# Antibody Fv variants against a bacterial precorrin methylase

This site on precorrin methylase posed a mixed chemical problem: helices bearing both charged and nonpolar side chains lay beside loops and an exposed strand. A binder had to cover that surface while compensating polar groups for the water it displaced. All structures were modeled, so every effect on binding described here is a prediction.

Target: MIVEFGMGTSLRRGDYTEAAARAVRAALWRNSINLAEYMGVEKGDMRIEVRIACAKPEAVDVAELAGIFPYGQITFAVEKGGLDVERPEGVGKPMVMAQAALIVSLEVLQ

Starting Fv: VH: EVQLLESGGGLVQPGGSLRLSCAASGFTVSTRKMSWVRQAPGKGLEWVSSITAFFGFTYYADSVKGRFTISRDNSKNTLYLQMNSLRAEDTAVYYCARYVISVGSDKTYSEVWGQGTTVTVSS VL: QAVLTQPASLSASPGASASLTCTLRSGIRVFGYNIYWYQQKPGSPPQYLLRYYSDSDKQQGSGVPSRFSGSKDASANAGILLISGLQSEDEADYYCMIFYGTDAVFGGGTKLTVL

Predicted structure:
Amino acid sequence: MIVEFGMGTSLRRGDYTEAAARAVRAALWRNSINLAEYMGVEKGDMRIEVRIACAKPEAVDVAELAGIFPYGQITFAVEKGGLDVERPEGVGKPMVMAQAALIVSLEVLQ
Amino acid sequence: EVQLLESGGGLVQPGGSLRLSCAASGFTVSTRKMSWVRQAPGKGLEWVSSITAFFGFTYYADSVKGRFTISRDNSKNTLYLQMNSLRAEDTAVYYCARYVISVGSDKTYSEVWGQGTTVTVSS
Amino acid sequence: QAVLTQPASLSASPGASASLTCTLRSGIRVFGYNIYWYQQKPGSPPQYLLRYYSDSDKQQGSGVPSRFSGSKDASANAGILLISGLQSEDEADYYCMIFYGTDAVFGGGTKLTVL
């Protein structure tokens, strides 16, 4: 089992999917060599669990996040979290932050 | 309504080139993984190439690697397949597709295929 | 050795059931793969039918009748497409697919004839 973390933001657009996508990219970057070997090697049941934390989980388009991967047995869990920063005087969209965890494992079969 | 429309197929000699286009409507092509899949006459389906959502990483079947290039133009919402150094075995109907994406038992993200465009490579 | 193997043809009577198999290559265990199924009629692109991973993790394609269902046979190392209550319109080519290696890998297809 390999676990990597990433953080991403959407400072101008306040776009939760953009922030989540950047968090996933950051997590992939930290483990890019191992994950590339994992996805390019015949290893039976490789699973990737993608956990996203942000202030508005319902605003995340998981289909776009799934599309970041070339393939894989991808599952998503999007939950409340993040650390949005409001603009001065509350005017405009918040500066959005998302966190991601990529949990990569082989399914153990009998 | 989500639609994909391929064009650019035709008859070409071995060693020639073609560029296939896939115009998308009802969704933004850069927000989904997009693929080309081909089917030779009387044969089954063969994946050719994919481009990932957002960051646009590209992947190719070994049979076309180095000869084909997948790309997209977000301003035209269009996917492309540049095919160079064509061979007789590249003769097929070429489909562009957005595969179904499942993110749990509760959600279906619809799969979309174009009608296909025919490429014939012969002397 | 092919990654996915399907019988070339299968025949069944109207009203009966058809069980279409998609066998994974030795060394690739069916348990960990989503098995995707497609129907293709002559002159048309493939149409997505369903995905099966487990009884608790499966998906029916939009507008696909419930008489189409997926399962796995562990002893045969195979994905299964079951079509019950066969109708003449079910006569088509059926492909299975998994994501393996770089991207999608399709089976060779089964031509289903409804007699």
């Amino acid at each position: 089992m390999i676990v990597e973390f990433g953080m991403g933001t959407s400072l101008r657009r306040g776009d939760y999917t953009e922030a989540a996508a950047r968090a996933v990219r950051a997590a992939l970057w930290r483990n890019s060599i191992n994950l590339a070997e994992y996805m390019g090697v015949e290893k039976g049941d490789m699973r990737i669990e993608v956990r996203i934390a942000c202030a508005k989980p319902e605003a995340v388009d998981v289909a776009e996040l799934a599309g970041i991967f070339p393939y894989g047995q991808i599952t998503f869990a999007v939950e409340k979290g993040g650390l949005d920063v409001e603009r001065p005087e509350g005017v405009g969209k918040p500066m959005v932050m998302a966190q991601a965890a990529l949990i990569v494992s082989l399914e153990v079969l009998q | 309504e989500v639609q994909l429309l391929e064009s650019g197929g035709g008859l070409v000699q071995p060693g020639g080139s073609l560029r296939l286009s896939c115009a998308a409507s009802g969704f933004t092509v850069s927000t989904r993984k997009m693929s080309w899949v081909r089917q030779a006459p009387g044969k089954g389906l063969e994946w050719v190439s994919s481009i990932t959502a957002f960051f646009g990483f590209t992947y190719y079947a070994d049979s076309v690697k180095g000869r084909f290039t997948i790309s997209r133009d977000n301003s035209k919402n269009t996917l492309y397949l540049q095919m160079n150094s064509l061979r007789a075995e590249d003769t097929a109907v070429y489909y562009c597709a957005r595969y179904v994406i499942s993110v749990g038992s509760d959600k279906t993200y619809s799969e979309v295929w174009g009608q296909g465009t025919t490429v014939t490579v012969s002397s | 050795q092919a990654v996915l193997t399907q019988p070339a043809s299968l025949s069944a009577s109207p009203g009966a059931s058809a069980s279409l198999t998609c066998t994974l290559r030795s060394g690739i265990r069916v348990f960990g793969y989503n098995i995707y199924w497609y129907q293709q009629k002559p002159g048309s692109p493939p149409q997505y039918l369903l995905r099966y991973y487990s009884d608790s993790d499966k998906q029916q394609g939009s507008g696909v009748p419930s008489r189409f269902s997926g399962s796995k046979d562990a002893s045969a190392n195979a994905g299964i497409l079951l079509i019950s209550g066969l109708q003449s319109e079910d006569e088509a080519d059926y492909y299975c697919m998994i994501f393996y290696g770089t991207d999608a890998v399709f089976g060779g297809g089964t031509k289903l004839t409804v007699l």

HC and LC denote the binder's heavy and light chains, each numbered sequentially. The baseline means the best design at the time.

## 1. HC p.Tyr59Trp / LC p.Tyr100Asn

HC Tyr59 in CDR-H2 rested against target Pro70, while LC Tyr100 in CDR-L3 grazed target Tyr71. The pair of mutations was predicted to be strongly unfavorable for binding and was dropped. No reliable binding geometry emerged. The larger indole may have fitted poorly against the proline, but neither mutation was tested alone.

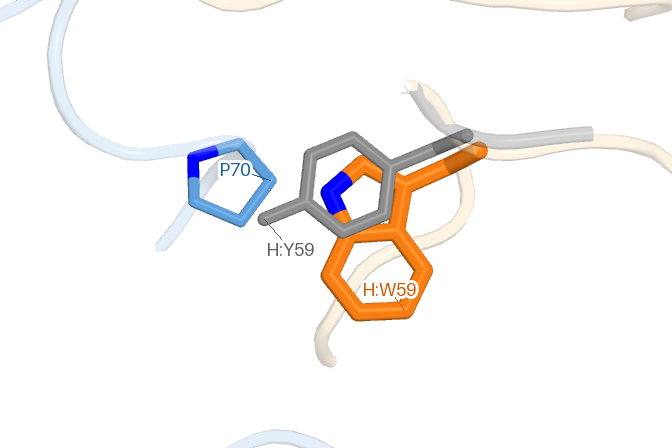
HC p.Tyr59Trp is overlaid on the baseline pose near target Pro70, with the old side chain gray, the new one orange and target residues blue. In every panel, a dashed line is a polar contact in that particular model; the text counts only contacts that most of the models share.

## 2. HC p.Phe57Asp

HC Phe57 in CDR-H2 made only glancing contact with target Arg25. Following this mutation, the target was predicted to be bound far better, and the design became the baseline. HC Asp57 formed a salt bridge with Arg25, suggesting that a carboxylate suited this cationic spot better than a loosely placed ring. Elsewhere, HC Thr31 gained a hydrogen bond to target Glu64, and HC Val103 lost its packing against target Val62.

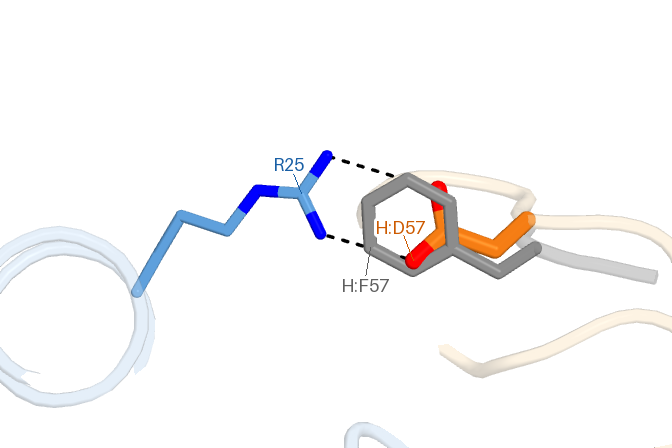
HC p.Phe57Asp is shown beside target Arg25.

## 3. LC p.Thr102Phe

LC Thr102 in CDR-L3 brushed target Tyr71. With phenylalanine there, modeled binding was essentially untouched, and the baseline stood. The ring only skimmed target Pro70 and Tyr71, probably burying too little surface to matter.

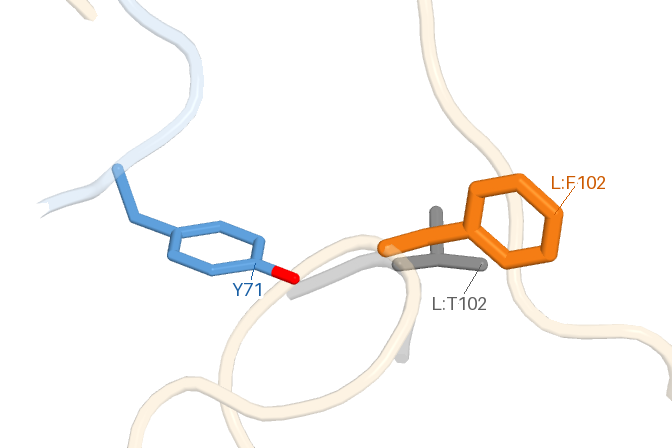
LC p.Thr102Phe is shown beside target Tyr71.

## 4. HC p.Asp57Leu / LC p.Tyr100Arg

HC Asp57 held the salt bridge to target Arg25, and LC Tyr100 lightly touched target Glu42 and Tyr71. The combination was computed to be highly unfavorable and was discarded. The complex could not be placed with confidence. Leucine cannot form a salt bridge, a plausible cost, although the LC arginine may also have contributed.

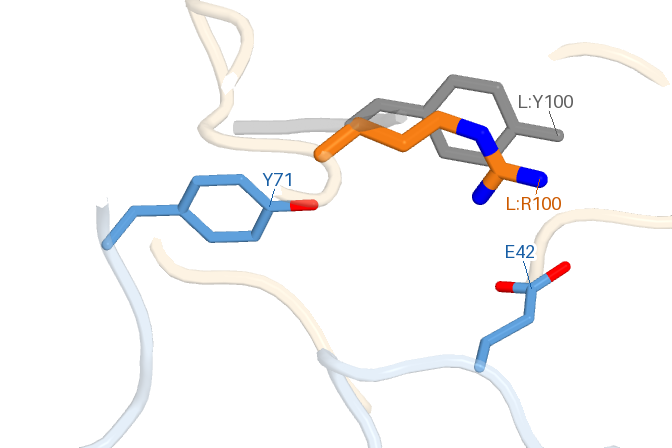
LC p.Tyr100Arg is overlaid on the baseline pose near target Glu42 and Tyr71.

## 5. LC p.Tyr33Phe / LC p.Asp57His

LC Tyr33 in CDR-L1 lay against target Gly44, whereas LC Asp57 in CDR-L2 had no consistent partner on the target. Following these mutations, the target was expected to be bound better, and both entered the baseline. LC Phe33 kept the Gly44 contact, so that packing did not need the hydroxyl, and LC His57 just reached target Gln73. These small changes did not explain the gain or show which mutation supplied it.

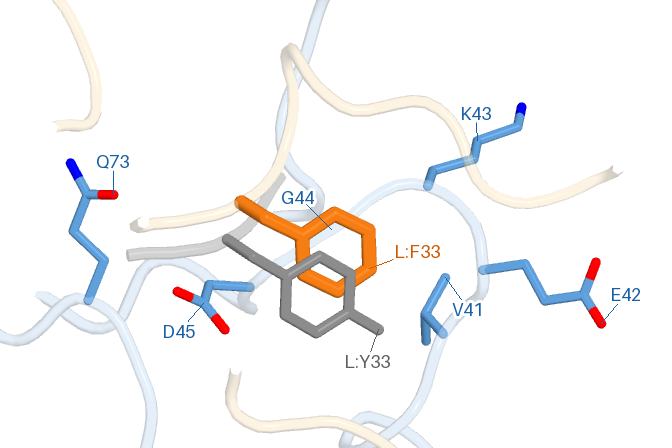
LC p.Tyr33Phe is shown with target Val41 through Asp45 and Gln73.

## 6. HC p.Arg32Glu / HC p.Asp57Trp

In this baseline, HC Arg32 in CDR-H1 leaned on target Glu64, and HC Asp57 paired with target Arg25. With both replaced, predicted binding was severely compromised, and neither mutation was kept. The model gave no dependable arrangement. Repulsion from Glu64 and loss of the Arg25 salt bridge were both plausible causes, and they could not be separated.

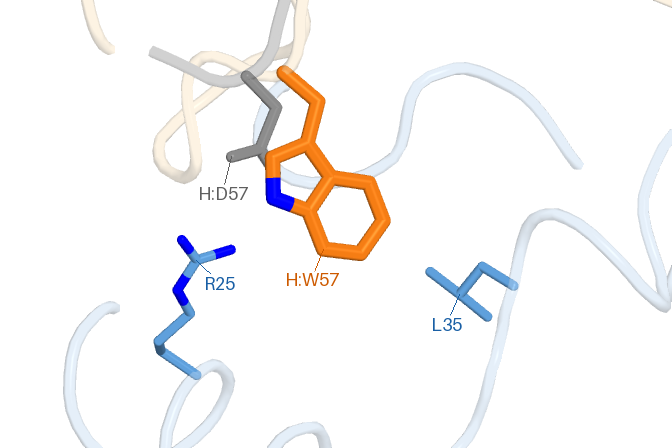
HC p.Asp57Trp is overlaid on the baseline pose near target Arg25 and Leu35.

## 7. HC p.Thr52Asn

HC Thr52 in CDR-H2 sat against target Ile68. The mutation was predicted to be very unfavorable, so threonine stayed. HC Asn52 hydrogen-bonded to the Ile68 backbone in place of that packing, and HC Lys33 lost its packing against target Gly67 and Pro70. The new polar bond apparently could not repay the loss of a close fit.

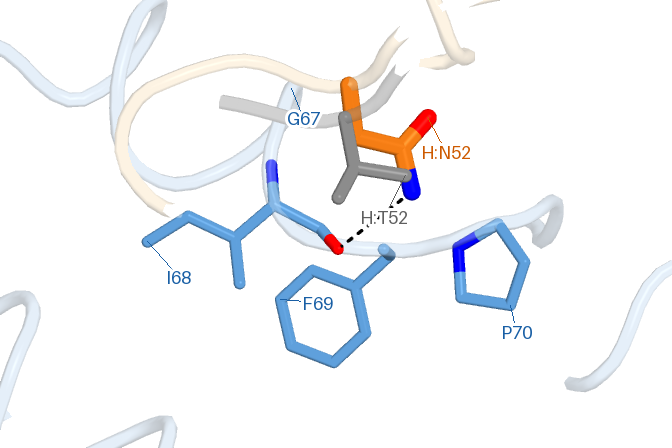
HC p.Thr52Asn is shown with target Gly67, Ile68, Phe69 and Pro70.

## 8. HC p.Arg32Ile / LC p.Gly32Thr

HC Arg32 contacted target Glu64, while LC Gly32 in CDR-L1 shared a backbone hydrogen bond with target Asp45. After both mutations, the target was predicted to be bound far worse than by the baseline, which was retained. No trustworthy pose was obtained. Removing a positive charge near Glu64 or crowding the LC loop with a branched side chain could have been responsible.

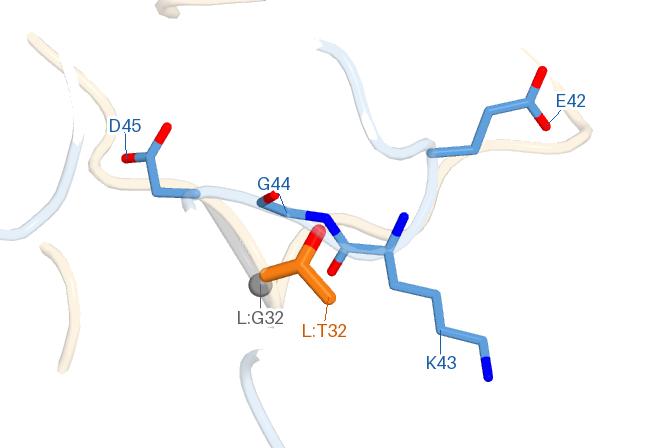
LC p.Gly32Thr is overlaid on the baseline pose near target Glu42 through Asp45.

## 9. LC p.Phe31Gly

LC Phe31 in CDR-L1 had touched target Leu109 in the starting model but had no persistent contact in this baseline. With the ring removed, computed binding was about the same, and the mutation was not adopted. LC Gly31 grazed target Val108, and LC Ile28 gained packing against target Glu42. The phenylalanine therefore seemed to contribute little.

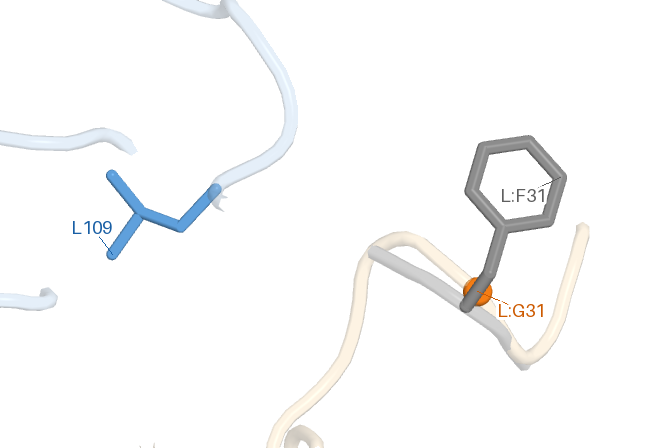
LC p.Phe31Gly is shown near target Leu109.

## 10. HC p.Arg32Tyr

HC Arg32, which lay against target Glu64, was here changed alone. Tyrosine was predicted to be strongly unfavorable and was rejected. It scarcely reached Glu64. HC Lys33 lost its packing against target Pro70 and LC Gly101 its hydrogen bond to target Tyr71, although LC Tyr100 gained contact with target Val41. Consistent with designs 6 and 8, a long cationic side chain appeared to suit this acidic patch and perhaps helped seat both chains.

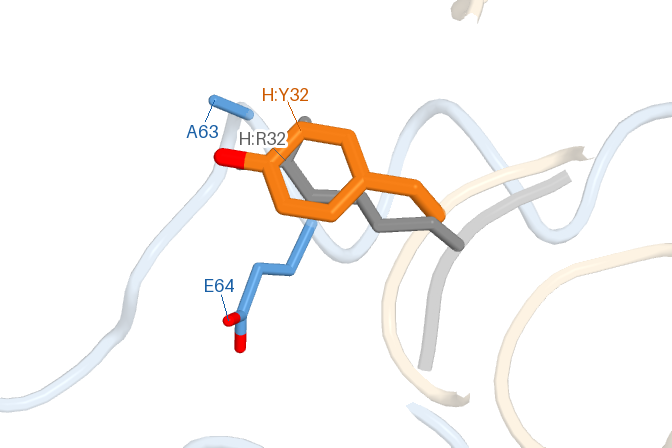
HC p.Arg32Tyr is shown with target Ala63 and Glu64.

## 11. HC p.Thr31Arg

HC Thr31 in CDR-H1 touched and hydrogen-bonded to target Glu64. Following the mutation, the target was expected to be bound better, and this design became the baseline. HC Arg31 kept the packing and formed salt bridges with target Asp15 and Glu64. Its reach and charge probably let it join the two carboxylates, outweighing a lost contact between HC Ile101 and target Ala66.

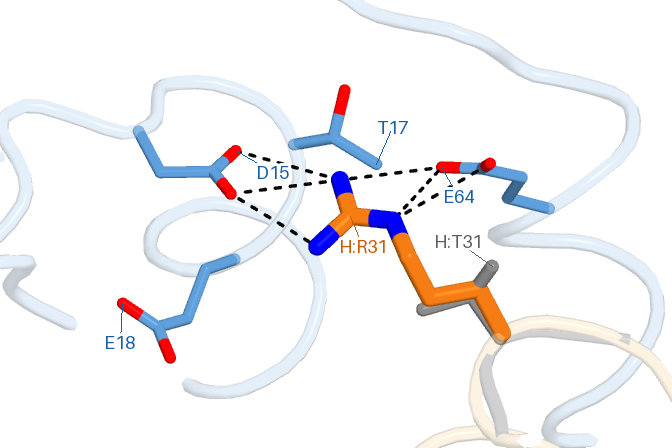
HC p.Thr31Arg is shown with target Asp15, Thr17, Glu18 and Glu64.

## 12. LC p.Gly32Asp

LC Gly32 bonded through its backbone to that of target Asp45. With aspartate substituted, predicted binding was effectively unchanged, so glycine remained. The backbone bond survived, HC Ile101 regained target Ala66, and HC Ser102 added a hydrogen bond to target Gln73. Glycine was evidently not essential, presumably because the contact used main-chain atoms.

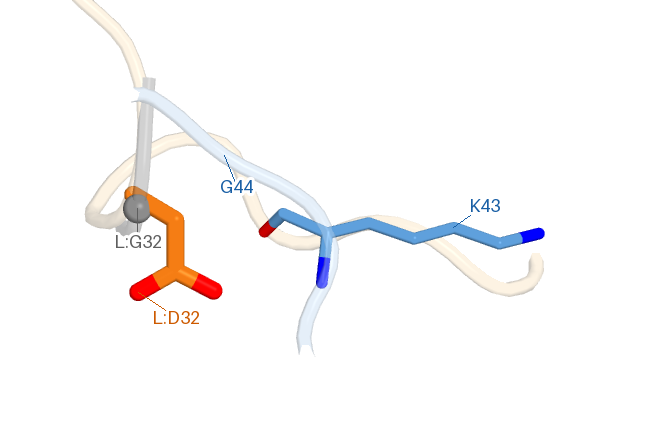
LC p.Gly32Asp is shown with target Lys43 and Gly44.

## 13. HC p.Val103Met

HC Val103 in CDR-H3 rested on target Phe76. Methionine was computed to be neutral for binding and was not carried forward. It reached target Ala66 as well as Phe76, and HC Ile101 also contacted Ala66 again. The cost of ordering a flexible side chain may have offset the added packing.

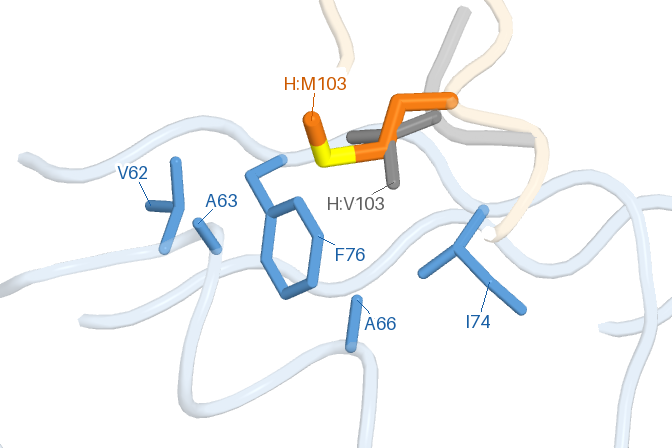
HC p.Val103Met is shown with target Val62, Ala63, Ala66, Ile74 and Phe76.

## 14. HC p.Lys33Tyr / LC p.Gly101Phe

HC Lys33 in CDR-H1 lay across target Gly67 and Pro70 and hydrogen-bonded to the Pro70 backbone. The backbone of LC Gly101 in CDR-L3 bonded to target Tyr71. Following these mutations, the target was predicted to be bound worse, and the baseline stood.

HC Tyr33 kept the packing, LC Phe101 met target Ala36 and HC Ile101 regained target Ala66, but both hydrogen bonds disappeared. So did the backbone bonds from HC Ser102 and Gly104 to target Ile74 and from LC Gly32 to target Asp45. Added bulk may have shifted the binder, though neither ring could be blamed individually.

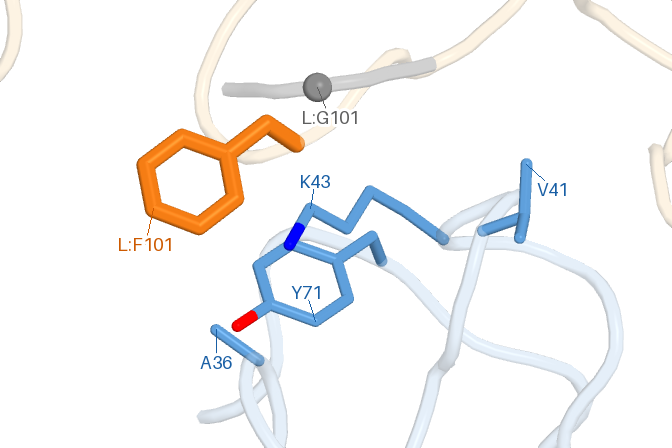
LC p.Gly101Phe is shown with target Ala36, Val41, Lys43 and Tyr71.

## 15. HC p.Ser102Thr

HC Ser102 in CDR-H3 paired backbone to backbone with target Ile74. With threonine there, modeled binding was about the same, and serine was retained. The bond persisted, and HC Ile101 again touched target Ala66. An extra methyl group probably mattered little to a main-chain interaction.

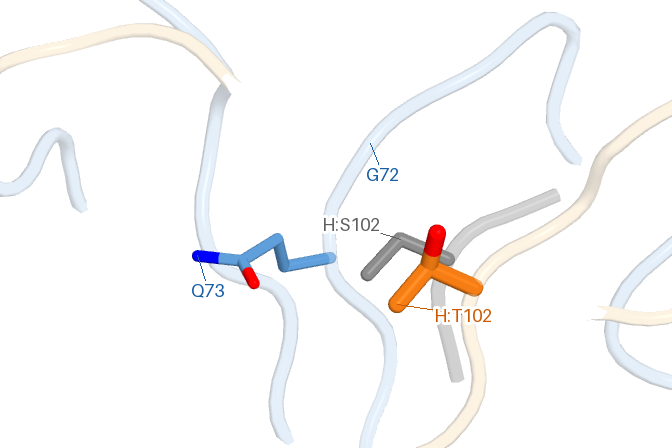
HC p.Ser102Thr is shown with target Gly72 and Gln73.

## The resulting design and the target's preferences

Design 11 was the best overall, combining HC p.Thr31Arg / HC p.Phe57Asp / LC p.Tyr33Phe / LC p.Asp57His. Its interface was modeled with confidence, and its predicted binding was far better than that of the starting Fv.

Final Fv: VH: EVQLLESGGGLVQPGGSLRLSCAASGFTVSRRKMSWVRQAPGKGLEWVSSITAFFGDTYYADSVKGRFTISRDNSKNTLYLQMNSLRAEDTAVYYCARYVISVGSDKTYSEVWGQGTTVTVSS VL: QAVLTQPASLSASPGASASLTCTLRSGIRVFGFNIYWYQQKPGSPPQYLLRYYSDSHKQQGSGVPSRFSGSKDASANAGILLISGLQSEDEADYYCMIFYGTDAVFGGGTKLTVL

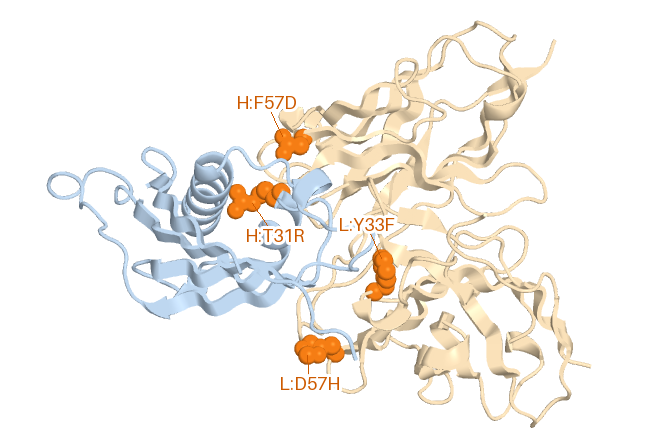
The final complex is shown with the target pale blue, the binder pale orange and the side chains that differ from the start as orange spheres.

The predictions favored complementary charges on and beside the helices: aspartate at HC 57 for target Arg25, and arginines at HC 31 and 32 for the acidic patch of target Asp15 and Glu64. Nearby, they favored compact HC Thr52 against target Ile68. HC Phe54 and Phe55 covered target Ala21 and Ile68 but were never varied. HC Lys33 and Tyr59 met target Pro70, and the case for keeping them rested on paired mutations.

Along the strand and loops, the preferred model kept backbone hydrogen bonds from HC Ser102 and Gly104 and from LC Gly32 and Gly101. It also placed a nonpolar side chain at HC 103 against target Phe76 and an aromatic ring at LC 33 against target Gly44. Large rings at LC 31 and 102 offered no predicted advantage. The predictions argued against removing the matched charges, or giving up close packing or backbone bonds for a new contact elsewhere.